# Editing a nanobody against a DUF1398 domain protein

The target is a DUF1398 domain-containing protein from Paracidobacterium acidisoli.

Target sequence: MNEATVHELIDKALAGKITFPEVLATLSRNEVESYHVDFLRNEFRYYRSNGESLVTSVPLVHDRVAPAFSAEKLDAINRKVQSGEWSFADFVRESTAAAGCAYYMVYLNGKKVRYFGRDGDEHVQYFPGSR

Starting nanobody, numbered sequentially along the chain: QVQLQESGGGLVQPGGSLRLSCAASGFAFSNAYMRWYRQAPGEEREFVAFIDPDGDIINYADSVKGRFTISRDNGKNTLYLQMNSLKPEDTAVYFCVAERWLEPPSWGQGTQVTVSS

Backbone model:
């Protein structure tokens, strides 16, 4: 998996042309076990099961990450993204400015997403049926 | 093996109603996000409706809001689309689509809906 492939996935997600489950399916086929999205640095960081890693900068468009973290707002945002009402670009905008999400980590083997606020507050979303 | 089998399509007059079903097997239906898509001849596939695994979150394309109702019965592993007030513009092949995380989407073979006078 190379930087060009990662940017293609990110661009499609921002344009609303690929869903989060489809992104995960593609990453899983490329043996990615986890990845991290950092809104304070605008960086994506990927880890493969063989120990290889890739970090890349993406010029995400969002306002300042709100100081207060809201798991309830984050869940509401995620429901709109899952339904297709909102794209990843909408998620980037709303999760930062409205929900105070500073970064999140996706664990393909662990089947969960962990979201963090600026003060270390945490919210965990499990994949459907993974508990 | 994932299987999605649509049924209930047919020929109907404008203003009529049809109910589509999609029987699912080979996966945990209750964990899947479910969608209806449609495709008219010579056109790209078009989103119609969405329902989450629990049936709590539902979304429709603007062109069908108020006329179509998506539902699911997790006990019967079946997805439904109730189509009322049908218009000639609704003529298409309708596809059931199952989406589970870490898997590519699974598509049914489709069922034809024809609305003509």
């Amino acid at each position: 998996m190379n930087e060009a492939t990662v940017h293609e996935l990110i661009d499609k997600a921002l344009a609303g042309k690929i869903t989060f489950p489809e992104v995960l399916a593609t990453l899983s086929r490329n043996e990615v076990e986890s990845y991290h999205v950092d809104f304070l640095r605008n960086e994506f960081r990927y880890y493969r099961s063989n120990g290889e890693s890739l970090v890349t900068s993406v010029p995400l468009v969002h306002d300042r990450v709100a100081p207060a973290f809201s798991a309830e707002k984050l869940d509401a945002i995620n429901r709109k993204v899952q339904s297709g009402e909102w794209s990843f670009a909408d998620f980037v905008r709303e999760s930062t400015a409205a929900a105070g999400c500073a970064y999140y980590m996706v664990y393909l083997n662990g089947k969960k997403v962990r979201y963090f606020g600026r003060d270390g507050d945490e919210h965990v979303q499990y994949f459907p049926g993974s508990r | 093996q994932v299987q999605l089998q649509e049924s209930g399509g047919g020929l109907v007059q404008p203003g009529g109603s049809l109910r589509l079903s999609c029987a699912a097997s080979g996966f945990a239906f209750s964990n899947a996000y479910m969608r209806w898509y449609r495709q008219a001849p010579g056109e790209e596939r078009e989103f119609v409706a969405f329902i989450d695994p629990d049936g709590d979150i539902i979304n429709y394309a603007d062109s069908v809001k108020g006329r179509f109702t998506i539902s699911r019965d997790n006990g019967k592993n079946t997805l439904y689309l109730q189509m009322n007030s049908l218009k000639p513009e609704d003529t298409a092949v309708y596809f059931c689509v199952a989406e589970r995380w870490l898997e590519p989407p699974s598509w049914g073979q489709g069922t034809q809906v024809t609305v003509s006078s």

Every complex described here is a computer model, and every binding outcome is a prediction drawn from such models, not a measurement.

## The CDR1 and CDR2 contacts

What does Asn31Asp/Asn59Trp do to the starting design? The binder's Asn31, in CDR1, rests on the target's Pro128, while Asn59, in CDR2, only grazes the target's Ser83 and Glu85. Predicted binding is far weaker, and the starting design remains the incumbent, the best so far. The mutant cannot be placed reliably on the target, so it is unclear whether the new charge or the bulky ring is responsible.

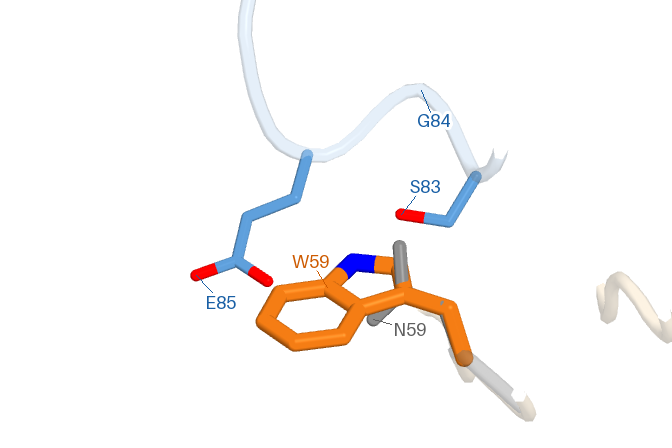
Asn59Trp, laid onto the earlier design's pose, is shown by the target's Ser83, Gly84 and Glu85, with the old side chain gray, the new one orange and target residues blue. Each close-up shows one of several predicted models, with close polar atoms joined by dashes; the text follows the consensus of the predictions, so the two can differ.

How does Asn31His/Phe50Asn fare? It changes the Pro128 contact again, along with the CDR2 ring that lies against the target's helical Gln82 and Ser83. This mutant ranks far lower, and its position on the target is uncertain. A small amide probably covers that helix less well than phenylalanine, though the histidine may also contribute.

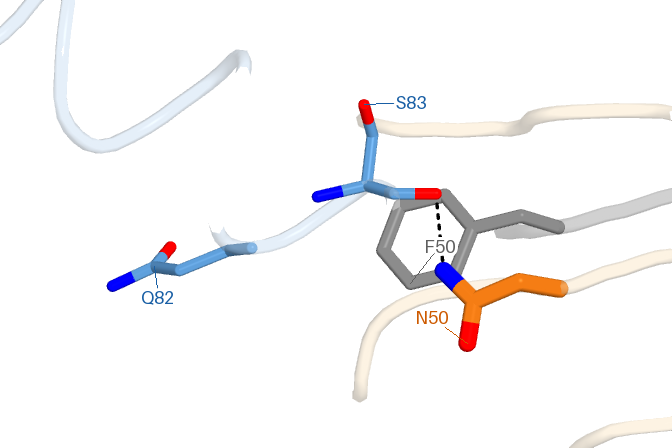
Phe50Asn is shown beside the target's Gln82 and Ser83.

## CDR3 and its neighbors

What comes of Ile57Val/Trp101Tyr? The binder's Ile57 leans on the target's Arg79, and Trp101, in CDR3, sits in a hydrophobic patch formed by the target's Phe20, Pro21, Leu24, Phe127 and Pro128. The mutant is expected to be a much stronger binder and becomes the incumbent, carrying both edits forward. Val57 and Tyr101 touch the same residues as their predecessors, so the contacts do not explain the gain. A smaller ring may fit the patch more comfortably, but neither edit is tested alone.

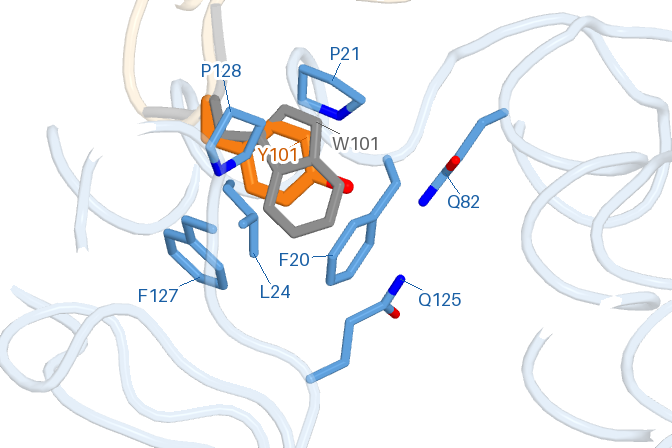
Trp101Tyr is shown among target residues including Phe20, Pro21, Leu24, Phe127 and Pro128.

What happens with Leu102Glu? The binder's Leu102 nestles against the target's Leu24, Leu108, Lys111 and Phe127. This single edit is predicted to bind far worse, and no dependable binding arrangement emerges. Although the lysine might seem a partner for an acid, the surroundings are mostly nonpolar, and burying a carboxylate there probably costs more than the pairing could repay.

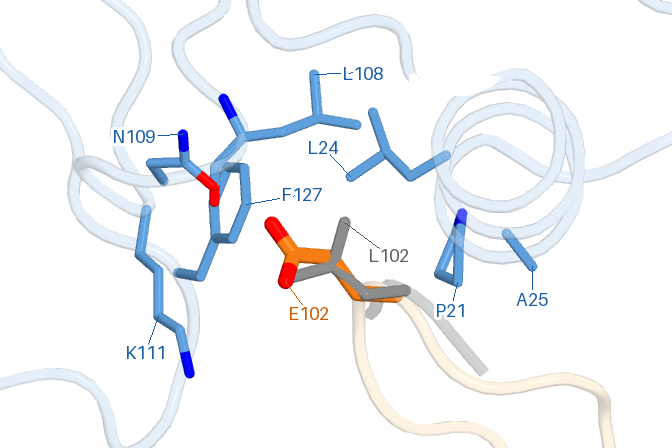
Leu102Glu is shown with target residues including Leu24, Leu108, Lys111 and Phe127.

## Around the target's Gln82

How does Tyr33Phe/Arg35Thr compare with the incumbent? The binder's Tyr33 hydrogen-bonds to the target's Gln82 and lies against both it and Pro128, while Arg35 hydrogen-bonds to the Gln82 backbone. Predicted binding is much weaker. Phe33 keeps the ring contacts without the hydrogen bond, and Thr35 makes no lasting contact with the target. Threonine is probably too short to replace arginine, though this pair alone cannot show which lost bond matters.

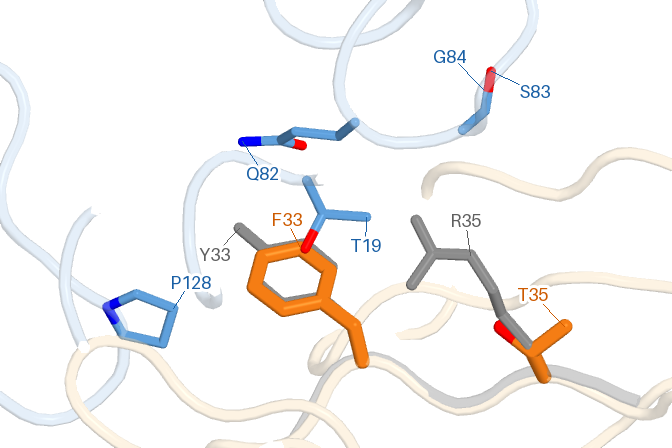
Tyr33Phe and Arg35Thr are shown near the target's Gln82, Ser83, Gly84 and Pro128.

And what of Tyr33Asn alone? It puts a small polar group in place of the ring that touches the target's Gln82 and Pro128. The mutant ranks far below the incumbent, with no trustworthy placement on the target. Asparagine can form hydrogen bonds, but it probably lacks the reach and flat surface needed to span those two residues.

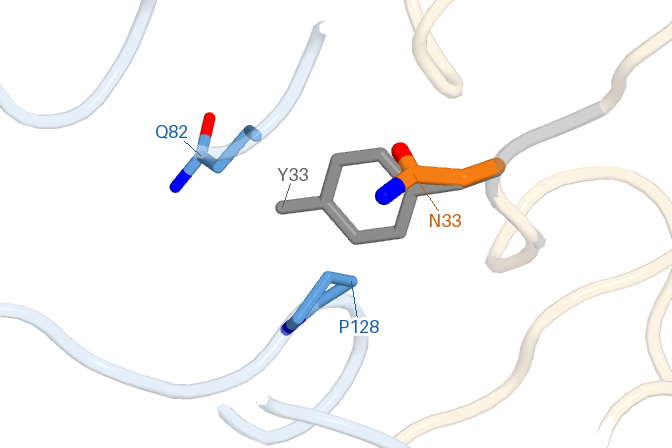
Tyr33Asn, laid onto the earlier design's pose, is shown with the target's Gln82 and Pro128.

## The Ser83 edge and the Leu24 patch

Where does Asn59Glu/Leu102Trp land? In the incumbent, Asn59 touches the target's Ser83, and Leu102 meets the target's Leu24, Leu108, Lys111 and Phe127. The pair is expected to be a far weaker binder, and the modeled complex is unreliable. The new acid could be repelled by the target's nearby Glu85, or the tryptophan could crowd its site.

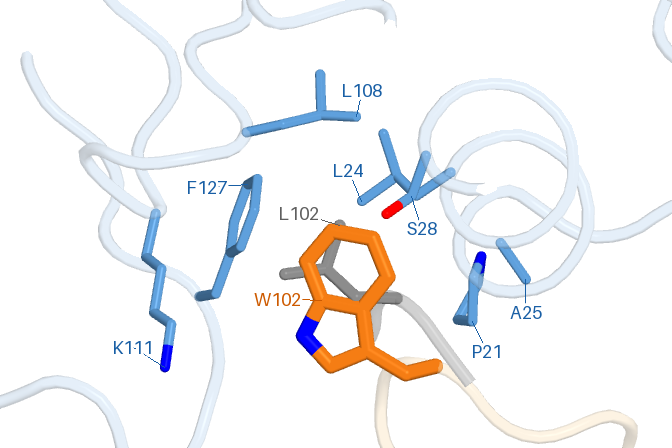
Leu102Trp is shown with target residues including Leu24, Leu108, Lys111 and Phe127.

What is the effect of Glu99Tyr/Leu102Val? The binder's Glu99, in CDR3, hydrogen-bonds to the target's Thr19 but sits near the like charge of the target's Glu22; Leu102 occupies the patch just described. This mutant is predicted to bind much worse. Tyr99 lies against the target's Thr19, Pro21 and Glu22 without the hydrogen bond, and Val102 reaches only Leu24. Any relief from charge repulsion seems outweighed by the lost bond, the thinner packing, or both.

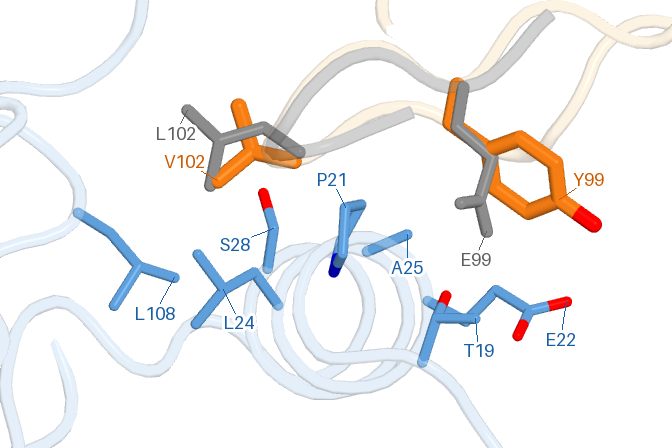
Leu102Val and Glu99Tyr are shown near target residues including Thr19, Pro21, Glu22 and Leu24.

What does Asn59Arg change? The binder's asparagine touches only the target's Ser83, where a helix gives way to a loop. Predicted binding is stronger, and this mutant becomes the incumbent. Arg59 hydrogen-bonds to the backbone of the target's Ser83 and extends along Ser83, Gly84 and Glu85. Its length and hydrogen-bond donors probably suit this edge, and its positive charge may help near the acid, although no salt bridge appears.

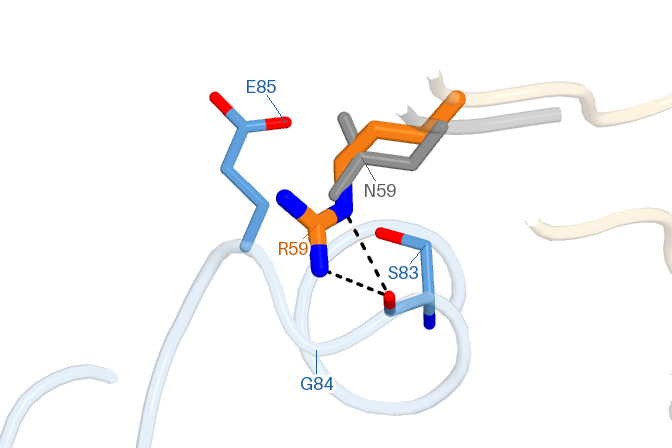
Asn59Arg is shown beside the target's Ser83, Gly84 and Glu85.

## The CDR1 and CDR3 side chains

How does Tyr33His/Arg35His perform? Both original residues hydrogen-bond to the target's Gln82, and the tyrosine also covers Pro128. The mutant ranks much lower, and the model gives it no convincing position. Histidine is shorter than either residue it replaces, so one or both may fall short of the target.

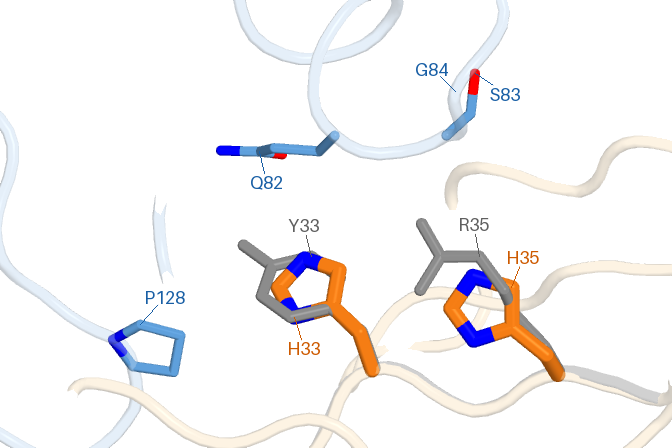
Arg35His and Tyr33His, laid onto the earlier design's pose, are shown with the target's Gln82, Ser83, Gly84 and Pro128.

What follows from Tyr101Phe/Pro105His? Here the binder's Tyr101 contacts the target's Phe20, Pro21, Phe127 and Pro128, and Pro105 rests against the target's Glu22. Predicted binding is far weaker, and how the mutant would sit is unresolved. The tyrosine hydroxyl may matter, or the proline may hold CDR3 in shape; the paired edits leave both possibilities open.

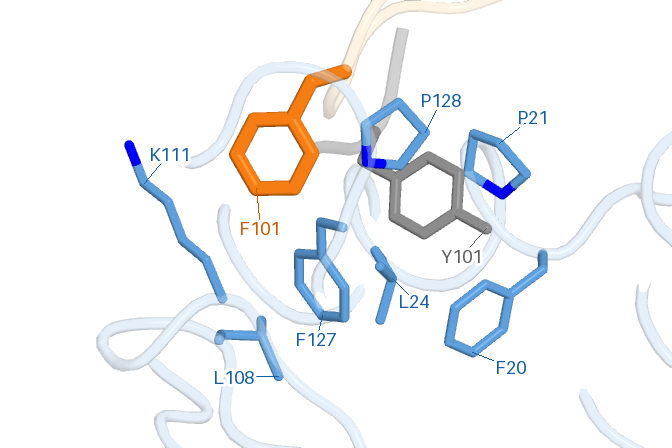
Tyr101Phe is shown among target residues including Phe20, Pro21, Leu24, Phe127 and Pro128.

What about Arg35Ser/Glu103Leu? The binder's Arg35 bonds to the backbone of the target's Gln82, whereas Glu103, in CDR3, merely brushes the target's Pro21 and Ala25. The result is expected to be a much weaker binder and lacks a reliable modeled complex. This fits a need for arginine's reach at position 35, as the threonine and histidine mutants suggest, but each of these carries a second edit.

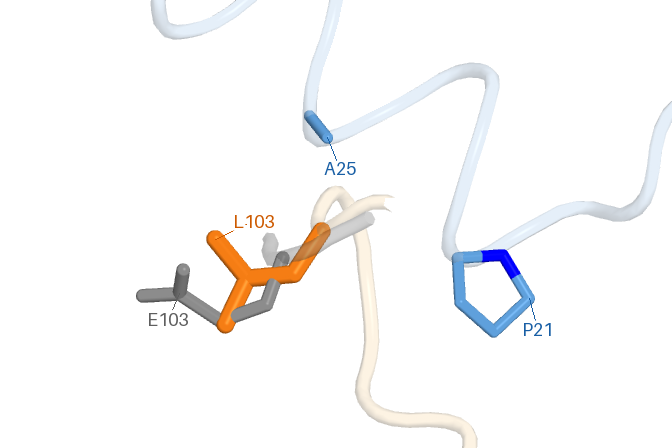
Glu103Leu, laid onto the earlier design's pose, is shown beside the target's Pro21 and Ala25.

## Along the helix from Pro21 to Arg29 of the target

How does Tyr33Phe/Pro104Asp turn out? The binder's Tyr33 contacts the target's Gln82 and Pro128, hydrogen-bonding to the former, and Pro104, in CDR3, hardly reaches the target's Ala25. This mutant is predicted to bind better, and both edits pass into the new incumbent. Asp104 forms a salt bridge with the target's Arg29. Phe33 keeps the ring contacts, and the binder's Tyr101 gains a hydrogen bond to the target's Gln82, perhaps replacing the one Tyr33 made.

The salt bridge is a plausible source of the gain, though it is not isolated. Since Phe33 is tolerated here, Arg35Thr looks the likelier cause of the earlier loss with Tyr33Phe/Arg35Thr.

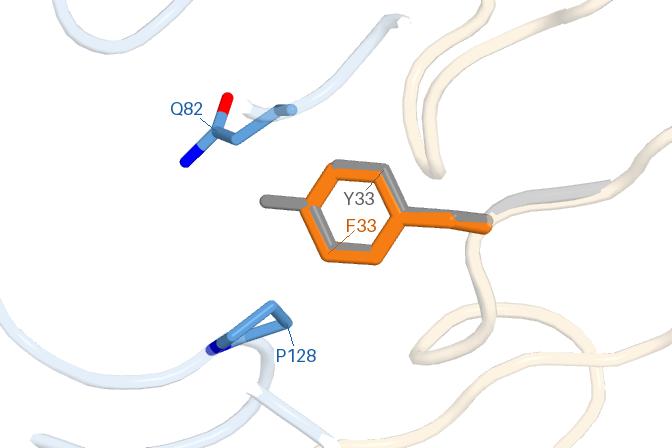
Tyr33Phe is shown with the target's Gln82 and Pro128.

What does Glu103Thr/Asp104Ser bring? The binder's Glu103 skims the target's Pro21 and Ala25, and Asp104 pairs with the target's Arg29. The mutant ranks far lower and has no well-defined placement. Serine cannot form the salt bridge, and removing both acids may weaken attraction to the arginine. Earlier designs hold a pose without that bridge, however, so the edit at 103 or a change in loop shape may also matter.

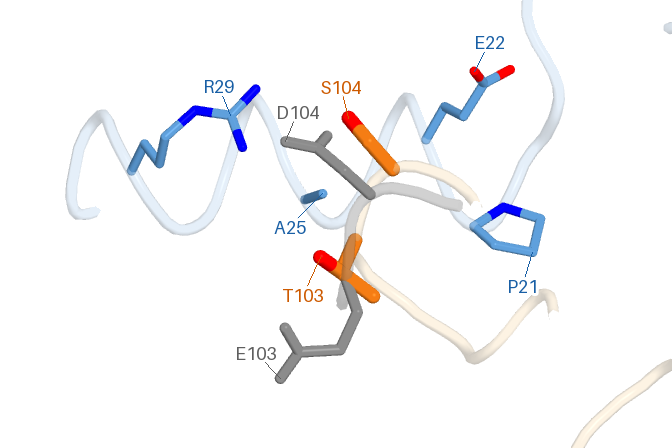
Glu103Thr and Asp104Ser, laid onto the earlier design's pose, are shown with the target's Pro21, Glu22, Ala25 and Arg29.

How does Glu99Leu/Leu102Trp compare? The binder's Glu99 bonds to the target's Thr19 and touches Pro21, close to Glu22, while Leu102 contacts the target's Leu24, Leu108, Lys111 and Phe127. Predicted binding is much weaker. Leu99 scarcely meets Thr19, Trp102 keeps the leucine's partners, and the binder's Tyr101 loses its hydrogen bond to Gln82. The missing Thr19 bond may be costly, or the larger ring may nudge CDR3 out of position.

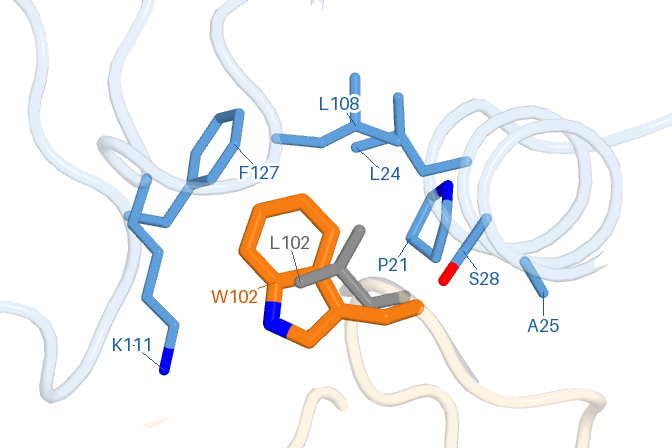
Leu102Trp is shown among target residues including Pro21, Leu24, Leu108, Lys111 and Phe127.

What results from Tyr101Glu/Pro105Val? The binder's Tyr101 sits among the target's Phe20, Pro21, Leu24, Phe127 and Pro128 and bonds to Gln82, while Pro105 touches the target's Glu22. The mutant is predicted to bind far worse, and its placement is in doubt. A charged side chain is probably a poor substitute for a ring in this hydrophobic patch, and losing the proline may loosen the loop as well.

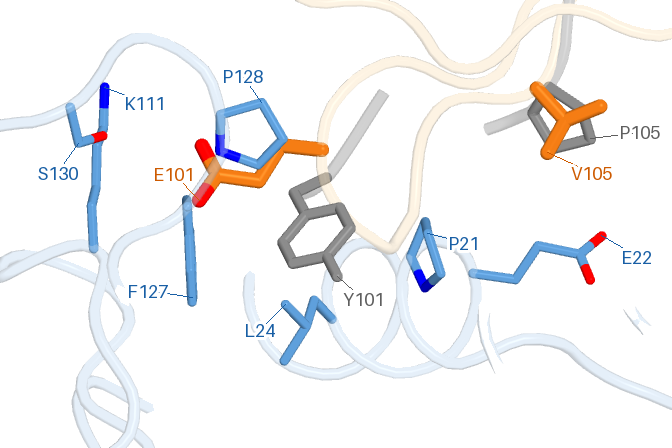
Tyr101Glu and Pro105Val, laid onto the earlier design's pose, are shown with target residues including Pro21, Glu22, Leu24, Phe127 and Pro128.

## What the target wants from a binder

The best design overall carries Tyr33Phe/Ile57Val/Asn59Arg/Trp101Tyr/Pro104Asp. It is expected to be a far stronger binder than the start, and its interface is modeled with confidence.

Its sequence is: QVQLQESGGGLVQPGGSLRLSCAASGFAFSNAFMRWYRQAPGEEREFVAFIDPDGDVIRYADSVKGRFTISRDNGKNTLYLQMNSLKPEDTAVYFCVAERYLEDPSWGQGTQVTVSS

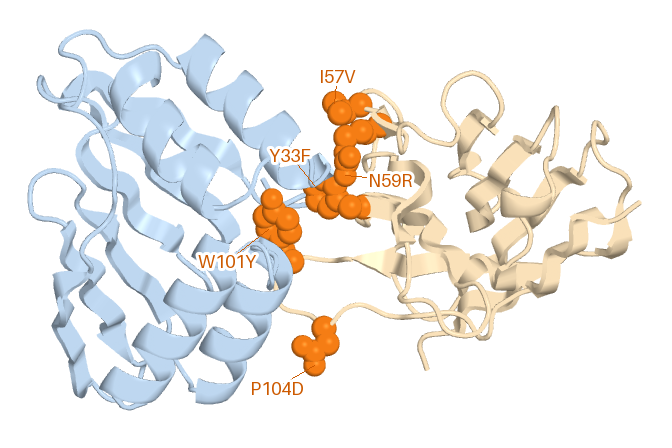
The whole final complex is shown with the target pale blue, the binder pale orange and the side chains that differ from the start as orange spheres.

The predictions favor a hydrophobic center supplied by CDR3. Tyrosine at binder position 101 covers the target's Phe20, Pro21, Leu24, Phe127 and Pro128 while bonding to Gln82. Leucine at 102 fits against the target's Leu24, Leu108, Lys111 and Phe127. Around the target's Gln82 and Ser83, the favored binder has aromatic rings at 33 and 50 and long arginines at 35 and 59 that reach the backbone.

At the rim, the models favor Asp104 opposite the target's Arg29, and Glu99 bonded to the target's Thr19 despite the neighboring Glu22. The binder also retains Asn31, Val57, Glu103 and Pro105, whose individual contributions remain untested.

The clearest things to avoid, according to the predictions, are an acid at binder position 102 and a small polar residue at 33. Shortening Arg35, resizing Leu102, putting a charge at 101 and replacing Glu99 with a hydrophobic residue also look unfavorable, though that evidence comes only from paired edits.